The target is Fe2+ transport system protein A from Bacillota.

Target sequence: MKDKYISLNNLPIGKKARVKLLTSEGTTRRRMLDLGLISDTVIEALQKSPSGDPVAYYIRGAVIALRSEEAAKILVEAL

Starting antibody Fv, with heavy chain (HC) and light chain (LC) each numbered sequentially: VH: QVQLVQSGAEVKKPGASVKVSCKAFGYTFTDYVMHWVRQAPGQGLEWVGWIIPEYGITNYAQKFQGRVTMTRDTSISTAYMELSRLRSDDTAVYYCARQDVVTGSLDIWGQGTMVTVSS VL: DIQMTQSPSSVSASVGDRVTIACRASESIENLLNWYQQRPGKAPQLLIYAASSLQSGVPSRFSGSGSGTDFTLTINSLQPEDFATYYCQQMLELPLTFGGGTKLEIK

Here is the predicted structure of the unmutated complex.
Amino acid sequence: MKDKYISLNNLPIGKKARVKLLTSEGTTRRRMLDLGLISDTVIEALQKSPSGDPVAYYIRGAVIALRSEEAAKILVEAL
Amino acid sequence: QVQLVQSGAEVKKPGASVKVSCKAFGYTFTDYVMHWVRQAPGQGLEWVGWIIPEYGITNYAQKFQGRVTMTRDTSISTAYMELSRLRSDDTAVYYCARQDVVTGSLDIWGQGTMVTVSS
Amino acid sequence: DIQMTQSPSSVSASVGDRVTIACRASESIENLLNWYQQRPGKAPQLLIYAASSLQSGVPSRFSGSGSGTDFTLTINSLQPEDFATYYCQQMLELPLTFGGGTKLEIK
Repeated sequence: MKDKYISLNNLPIGKKARVKLLTSEGTTRRRMLDLGLISDTVIEALQKSPSGDPVAYYIRGAVIALRSEEAAKILVEAL
Repeated sequence: QVQLVQSGAEVKKPGASVKVSCKAFGYTFTDYVMHWVRQAPGQGLEWVGWIIPEYGITNYAQKFQGRVTMTRDTSISTAYMELSRLRSDDTAVYYCARQDVVTGSLDIWGQGTMVTVSS
Repeated sequence: DIQMTQSPSSVSASVGDRVTIACRASESIENLLNWYQQRPGKAPQLLIYAASSLQSGVPSRFSGSGSGTDFTLTINSLQPEDFATYYCQQMLELPLTFGGGTKLEIK
């Protein structure tokens, strides 16, 4: 498992990754799935906020902001 | 009703700056990403960039990087786009457009602001 | 960047005709394609998202189809208010890019 998958909050700005696993549970998990964070969806890290958190991501046509603690619960494979 | 109302037409000389405003009505301004798109006379549509109003996060098309600044004032539900070092090929109608949260499409557009750059 | 090519650049048709407009992407964009209508002197308006889904309030005479690289917009039973320019737009990746437009003129 090492070296292939990372938490989304560690994806560098400008890089794309493929969603592999959500480790969130309950309503947080449901919200992430509703945002389109399903397995094999491509996501791109676009830009940090001025304070460094949250970070904006691009998910199949939608720009969304995720805080580091939210992004950490999304396991991705860097592309 | 949901709408975006933009500031009025501007005439500028080369080298100047312009700041266009876009005020949101009928929805929660901070819940939606705002895009800016321009259209030169008789030409197609060109994406300029976006801002996330809640956090002030921005991203610009490469050709505008260094000349465009997008800001907002959440207390009056207004987005701004400032373009500096204007040149004649910046003459265009500038639109603000709201990103739909589910589909990502640009579902509500402002009426446009004509910016004319001439000597 | 993903380039979007529309054809034809203009078309003339009569009220009641069926008109099709083509849009081609330089690489696969899956179904992540939008269609906009722009009437003279007005802002664009969203017609179709996700290649084939009608935006709320859009008449059923409009339809979209396609996936991958080749897409079409169809207007069945053309009406006088359909005189406009039509743009496709991809949203697979930034920068967002638009087709060059198709101007529909009604005879």

All structures and outcomes here are computed predictions, and none has been checked by experiment.

## Variant 1: HC I57Y

With HC I57Y in CDR-H2, predicted affinity decreases sharply. The isoleucine rests against target Q47, K48, S49, P54 and A56, whereas the tyrosine variant cannot be placed reliably on the target. A snug site with little room for an aromatic ring is a plausible reason. The starting design remains the running best.

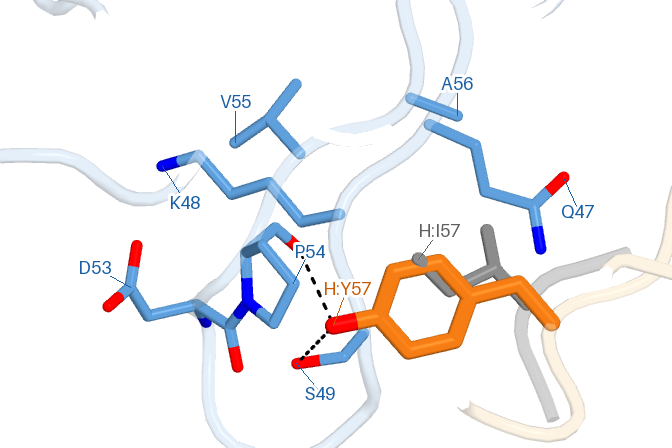
HC I57Y, with the old side chain in gray, the new one in orange, and target residues including Q47, K48, S49, P54 and A56 in blue. In every panel, a dashed line is a polar contact in that particular model; the description keeps to bonds found in a majority of the models.

## Variant 2: LC L32T

The LC L32T variant is predicted to bind more weakly. At this CDR-L1 position, threonine still lies against target R60 as leucine does, and neighboring LC N31 gains a hydrogen bond to that arginine. The shorter, beta-branched side chain may cover R60 less well, at a cost the new bond does not repay. Leucine stays.

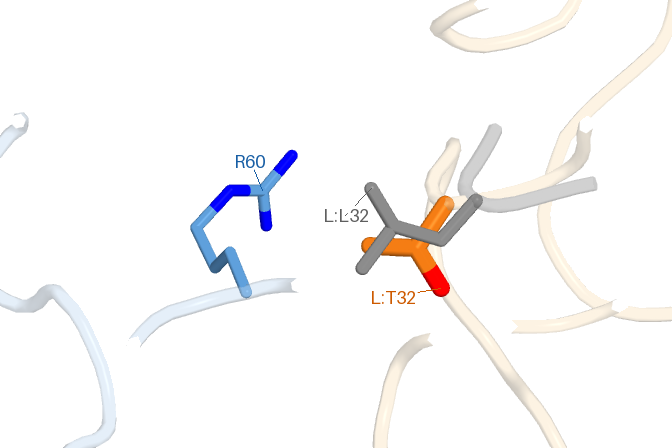
LC L32T beside target R60.

## Variant 3: HC G56D and LC N31D

Pairing HC G56D with LC N31D increases predicted affinity. In CDR-L1, LC N31 only grazes target R60, but D31 forms a salt bridge with it, alongside the existing one from LC E30. In CDR-H2, HC position 56 has marginal contact with target P50 both before and after.

The added negative charge beside the arginine is the likelier source of the gain, though neither swap is tested alone. Both carry forward into the new running best.

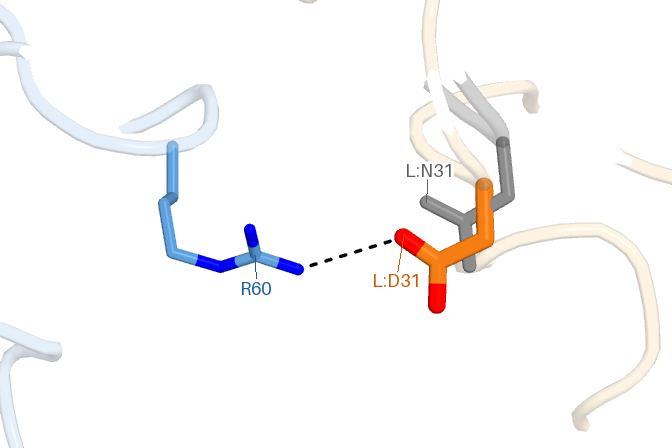
LC N31D beside target R60.

## Variant 4: LC L32V

Predicted affinity decreases with LC L32V. Valine keeps the contact with target R60, but HC Q99 comes away from target A62 and V63, and its hydrogen bond moves from the backbone of V63 to that of target G61. Valine and threonine differ in polarity yet share a short, branched shape, which suggests that leucine's reach is what matters here. The swap is dropped.

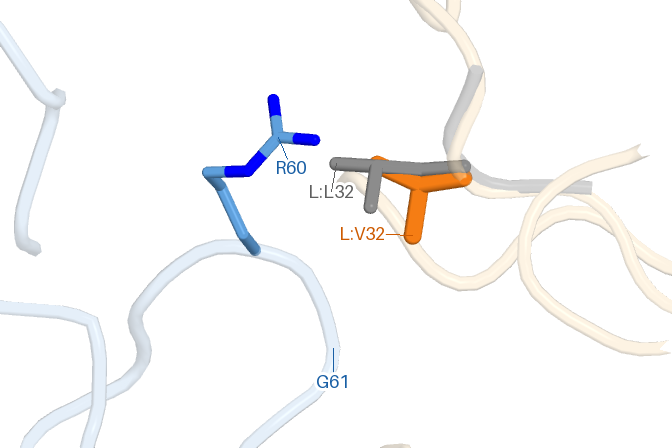
LC L32V with target R60 and G61.

## Variant 5: HC W50S and LC D31W

The variant carrying HC W50S and LC D31W is predicted to bind much more weakly. HC W50 in CDR-H2 covers a hydrophobic patch formed by target L46, A56 and V63, while serine makes no lasting contact. LC W31 gives up the salt bridge and merely brushes target R60. Either the uncovered patch or the missing charge could account for the decrease, and neither swap is kept.

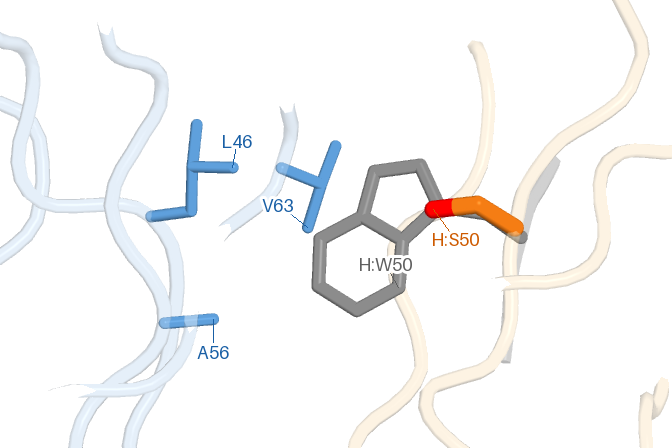
HC W50S with target L46, A56 and V63.

## Variant 6: HC Q99W

HC Q99W, in CDR-H3, brings a large decrease in predicted affinity. Glutamine sits against target A62 and V63 and hydrogen-bonds to the V63 backbone. Tryptophan instead contacts target G61 and bonds to its backbone. Meanwhile LC M91 loses its packing against G61, and HC D56 settles against target P50. The bulky ring seems to compete with LC M91 while giving up glutamine's contacts. Glutamine stays.

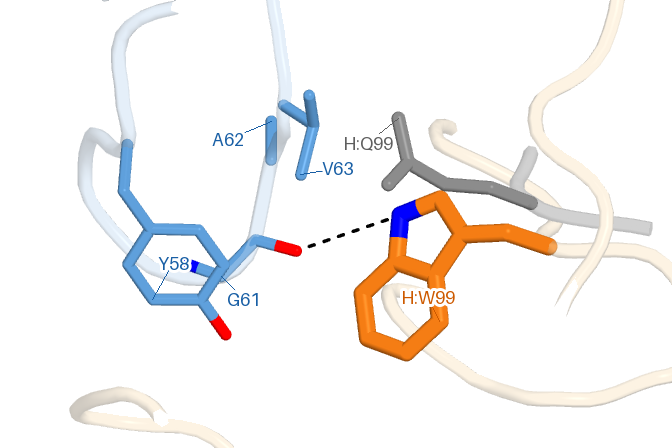
HC Q99W among target Y58, G61, A62 and V63.

## Variant 7: HC G104L and LC E93F

When HC G104L and LC E93F go in together, predicted affinity decreases steeply. In CDR-H3, leucine turns a faint touch on target G61 and A62 into close packing. In CDR-L3, phenylalanine loses the salt bridge to target K16 and only skims K16, V42 and Y58.

Elsewhere, HC D56 meets target P50 and LC L92 meets target R60, but HC W50 leaves target A56. HC Q99 also loses target A62 and shifts its hydrogen bond from the V63 backbone to that of G61. The new packing apparently cannot offset the lost charge pair and the disturbed neighbors. Both swaps are discarded.

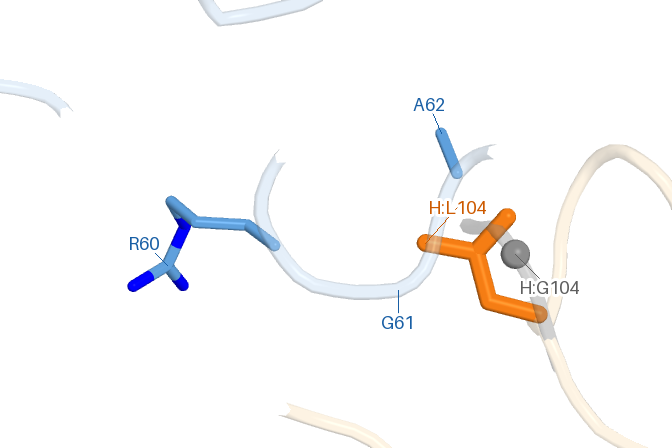
HC G104L next to target R60, G61 and A62.

## Variant 8: HC Q99R and LC M91T

Combining HC Q99R with LC M91T greatly decreases predicted affinity. In the running best, HC Q99 hydrogen-bonds to the target V63 backbone, while LC M91 in CDR-L3 lies against target G61 and uses its own backbone to bond with target Y58 and G61. The variant yields no trustworthy bound structure, so its contacts cannot explain the result or separate the swaps. The running best is unchanged.

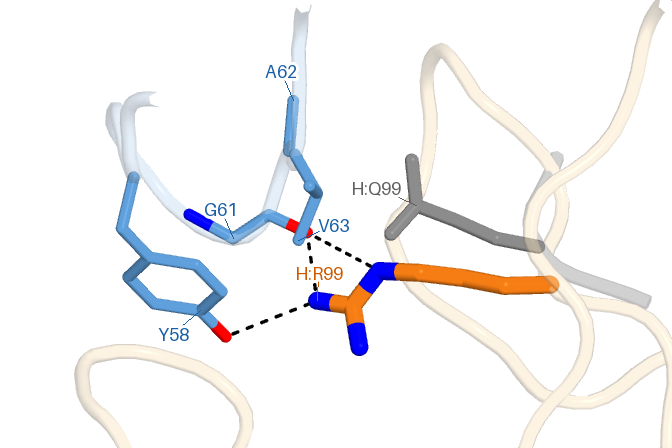
HC Q99R with target Y58, G61, A62 and V63.

## Variant 9: HC V33G and HC Q99S

With HC V33G and HC Q99S, the Fv is predicted to bind far more weakly. HC V33 in CDR-H1 and HC Q99 both press on target V63, and both replacements are smaller. They may leave a gap around that valine, although the variant's placement is too uncertain to show this. Neither carries forward.

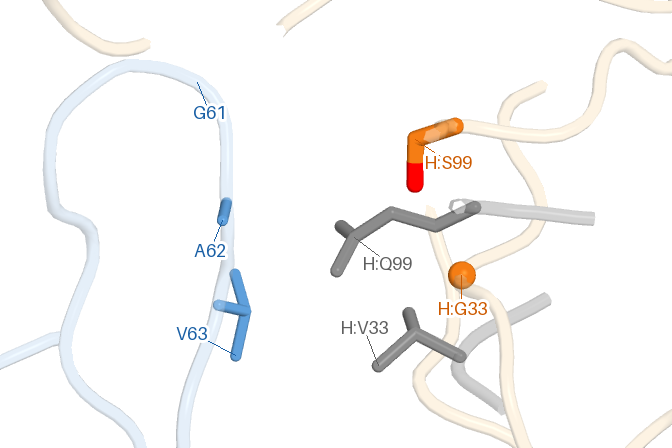
HC Q99S and HC V33G near target G61, A62 and V63.

## Variant 10: HC W50F and LC E93K

HC W50F together with LC E93K decreases predicted affinity. Phenylalanine holds on to target L46 and V63 but no longer reaches A56. Lysine replaces the salt bridge to target K16 with a like charge close by, and HC D56 gains contact with target P50. Repulsion between the lysines is a reasonable explanation, but the smaller ring's effect is not isolated. The pair is set aside.

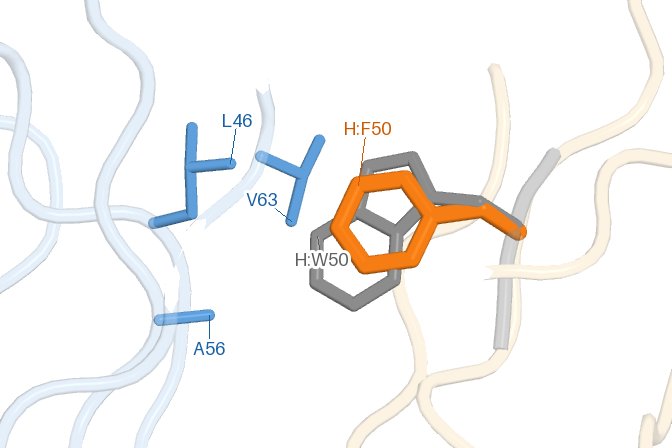
HC W50F with target L46, A56 and V63.

## Variant 11: HC I57L

The swap HC I57L produces a large decrease in predicted affinity. Leucine retains the contacts with target Q47, K48, S49 and A56 but loses P54. Because the two side chains match in size and are similarly hydrophobic, the position of the branch probably determines the fit. Isoleucine stays.

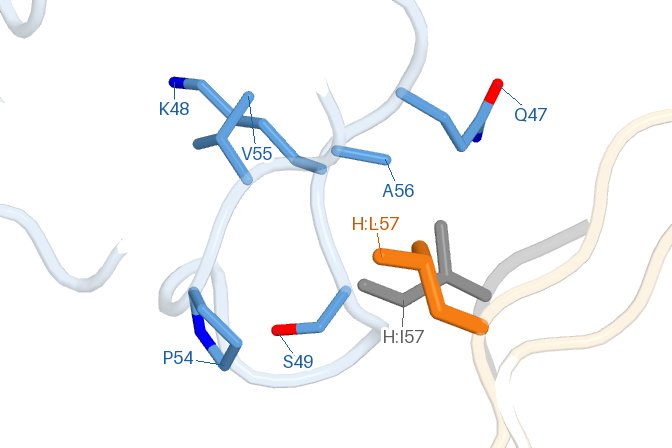
HC I57L with target Q47, K48, S49, P54, V55 and A56.

## Variant 12: HC V33W and LC E30H

Predicted affinity decreases heavily with HC V33W and LC E30H. Beforehand, HC V33 touches target V63 and LC E30 in CDR-L1 forms a salt bridge with target R60. Afterward, no dependable binding arrangement emerges. Tryptophan may crowd the valine's site, and mostly neutral histidine would be a poor substitute for an acid, but both ideas are conjecture. Neither swap is retained.

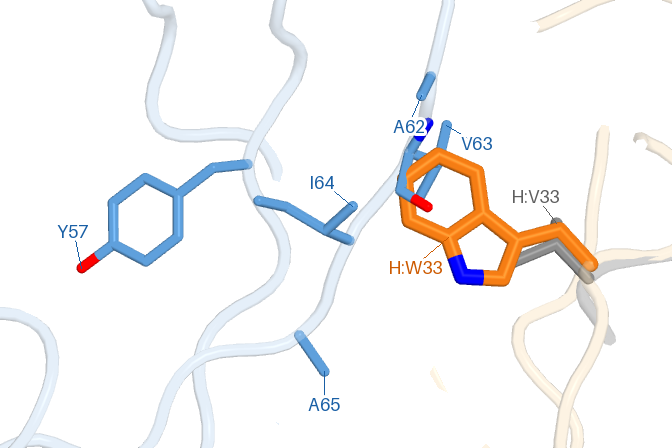
HC V33W, overlaid on the earlier design's pose, with target Y57, A62, V63, I64 and A65.

## Variant 13: LC M91L

The LC M91L variant is predicted to bind more tightly. Leucine keeps the packing against target G61 and the hydrogen bond from its own backbone to target Y58, while the backbone-to-backbone bond with G61 disappears. These contacts do not explain the gain, though the less flexible leucine might sit more readily in this space. The swap joins HC G56D and LC N31D in the running best.

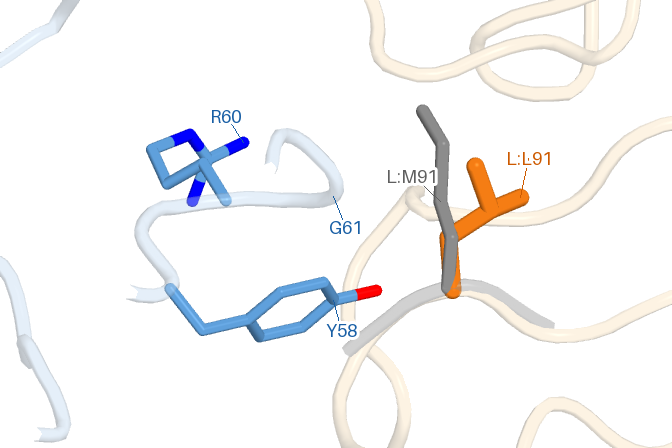
LC M91L with target Y58, R60 and G61.

## Variant 14: LC E30R

LC E30R sharply decreases predicted affinity. Glutamate pairs with target R60, whereas arginine finds no stable partner on the target. The Fv also shifts position, and LC D31 loses its own salt bridge to R60. Reversing the charge probably repels the target arginine and unsettles the neighboring interaction too. Glutamate stays.

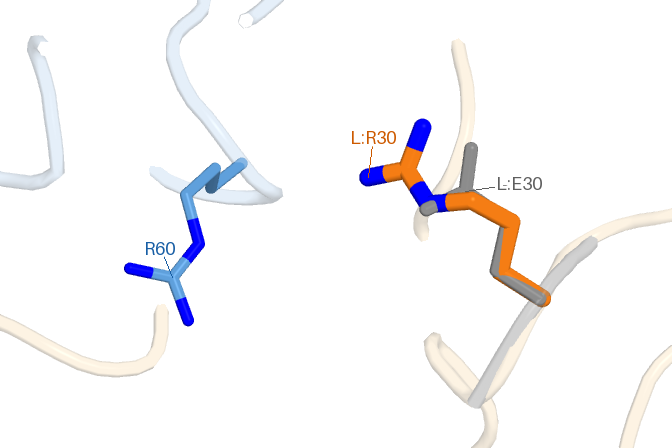
LC E30R and target R60.

## Variant 15: HC I57L

HC I57L, now made on the design containing LC L91, decreases predicted affinity. As before, leucine touches target Q47, K48, S49 and A56 and misses P54. The penalty is smaller this time, but its appearance in both backgrounds supports a preference for isoleucine's shape. The running best stands.

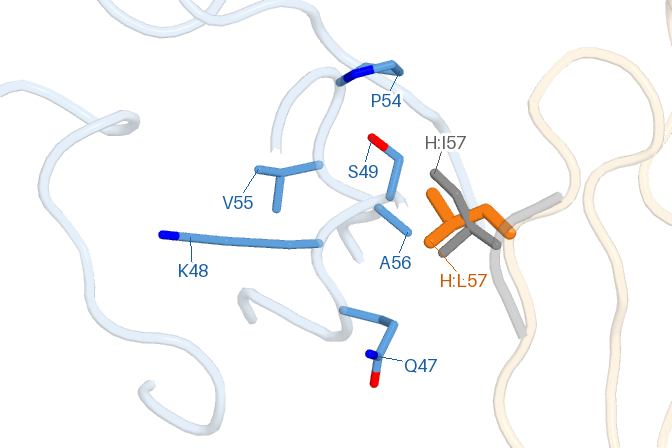
HC I57L beside target Q47, K48, S49, P54, V55 and A56.

## Variant 16: HC W50Y and HC T103Q

With HC W50Y and HC T103Q, predicted affinity is essentially unchanged. Tyrosine covers target L46 and V63 without reaching A56, and HC position 103 in CDR-H3 remains at the fringe of target R60 and G61. Unless the swaps offset each other, the ring's contact with A56 looks dispensable, which would point to LC E93K as the main cost in variant 10. Neither swap is adopted.

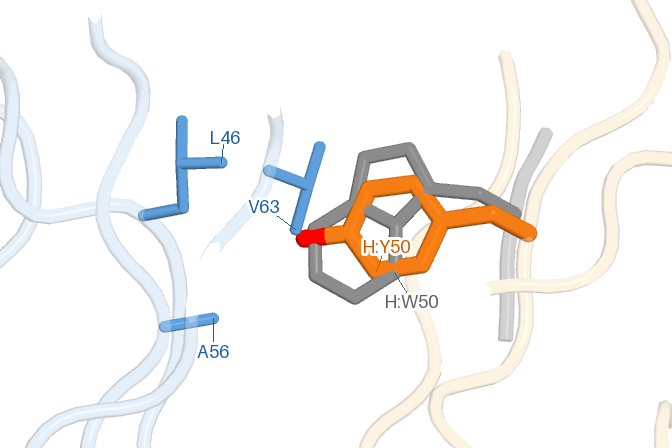
HC W50Y with target L46, A56 and V63.

## The overall best design

The best design carries HC G56D, LC N31D and LC M91L. It is predicted to bind much more tightly than the start, with a confidently modelled interface.

Final sequence: VH: QVQLVQSGAEVKKPGASVKVSCKAFGYTFTDYVMHWVRQAPGQGLEWVGWIIPEYDITNYAQKFQGRVTMTRDTSISTAYMELSRLRSDDTAVYYCARQDVVTGSLDIWGQGTMVTVSS VL: DIQMTQSPSSVSASVGDRVTIACRASESIEDLLNWYQQRPGKAPQLLIYAASSLQSGVPSRFSGSGSGTDFTLTINSLQPEDFATYYCQQLLELPLTFGGGTKLEIK

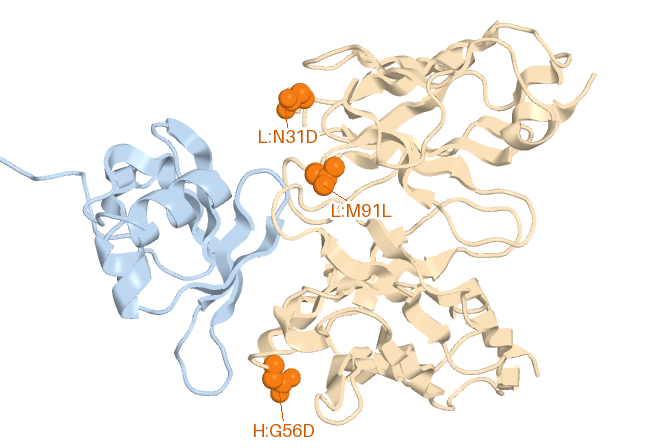
The whole final complex, with the target in pale blue, the binder in pale orange, and side chains that differ from the start as orange spheres.

## What this target wants

The predictions favor closely fitted cover over the target's hydrophobic strand surface. An aromatic ring at HC 50, tryptophan or apparently tyrosine, spans target L46 and V63. HC V33 and I52 also meet V63, HC Y55 lies on target P54 and A65, and LC L94 on target L46 and Y58, although the last three binder positions are never varied. Isoleucine is favored at HC 57, where it reaches target P54, and glutamine at HC 99, where it bonds to the target V63 backbone.

Around the target's basic residues, the predictions favor acids: LC E30 and D31 for target R60, and LC E93 for target K16. Leucine is preferred at LC 32, against R60, and at LC 91, against target G61.

They argue against positive charges facing target R60 or K16, short beta-branched residues at LC 32, bulky rings at HC 57 or 99, and even leucine at HC 57. Much smaller side chains around target V63 also look unfavorable, though that evidence comes only from paired swaps.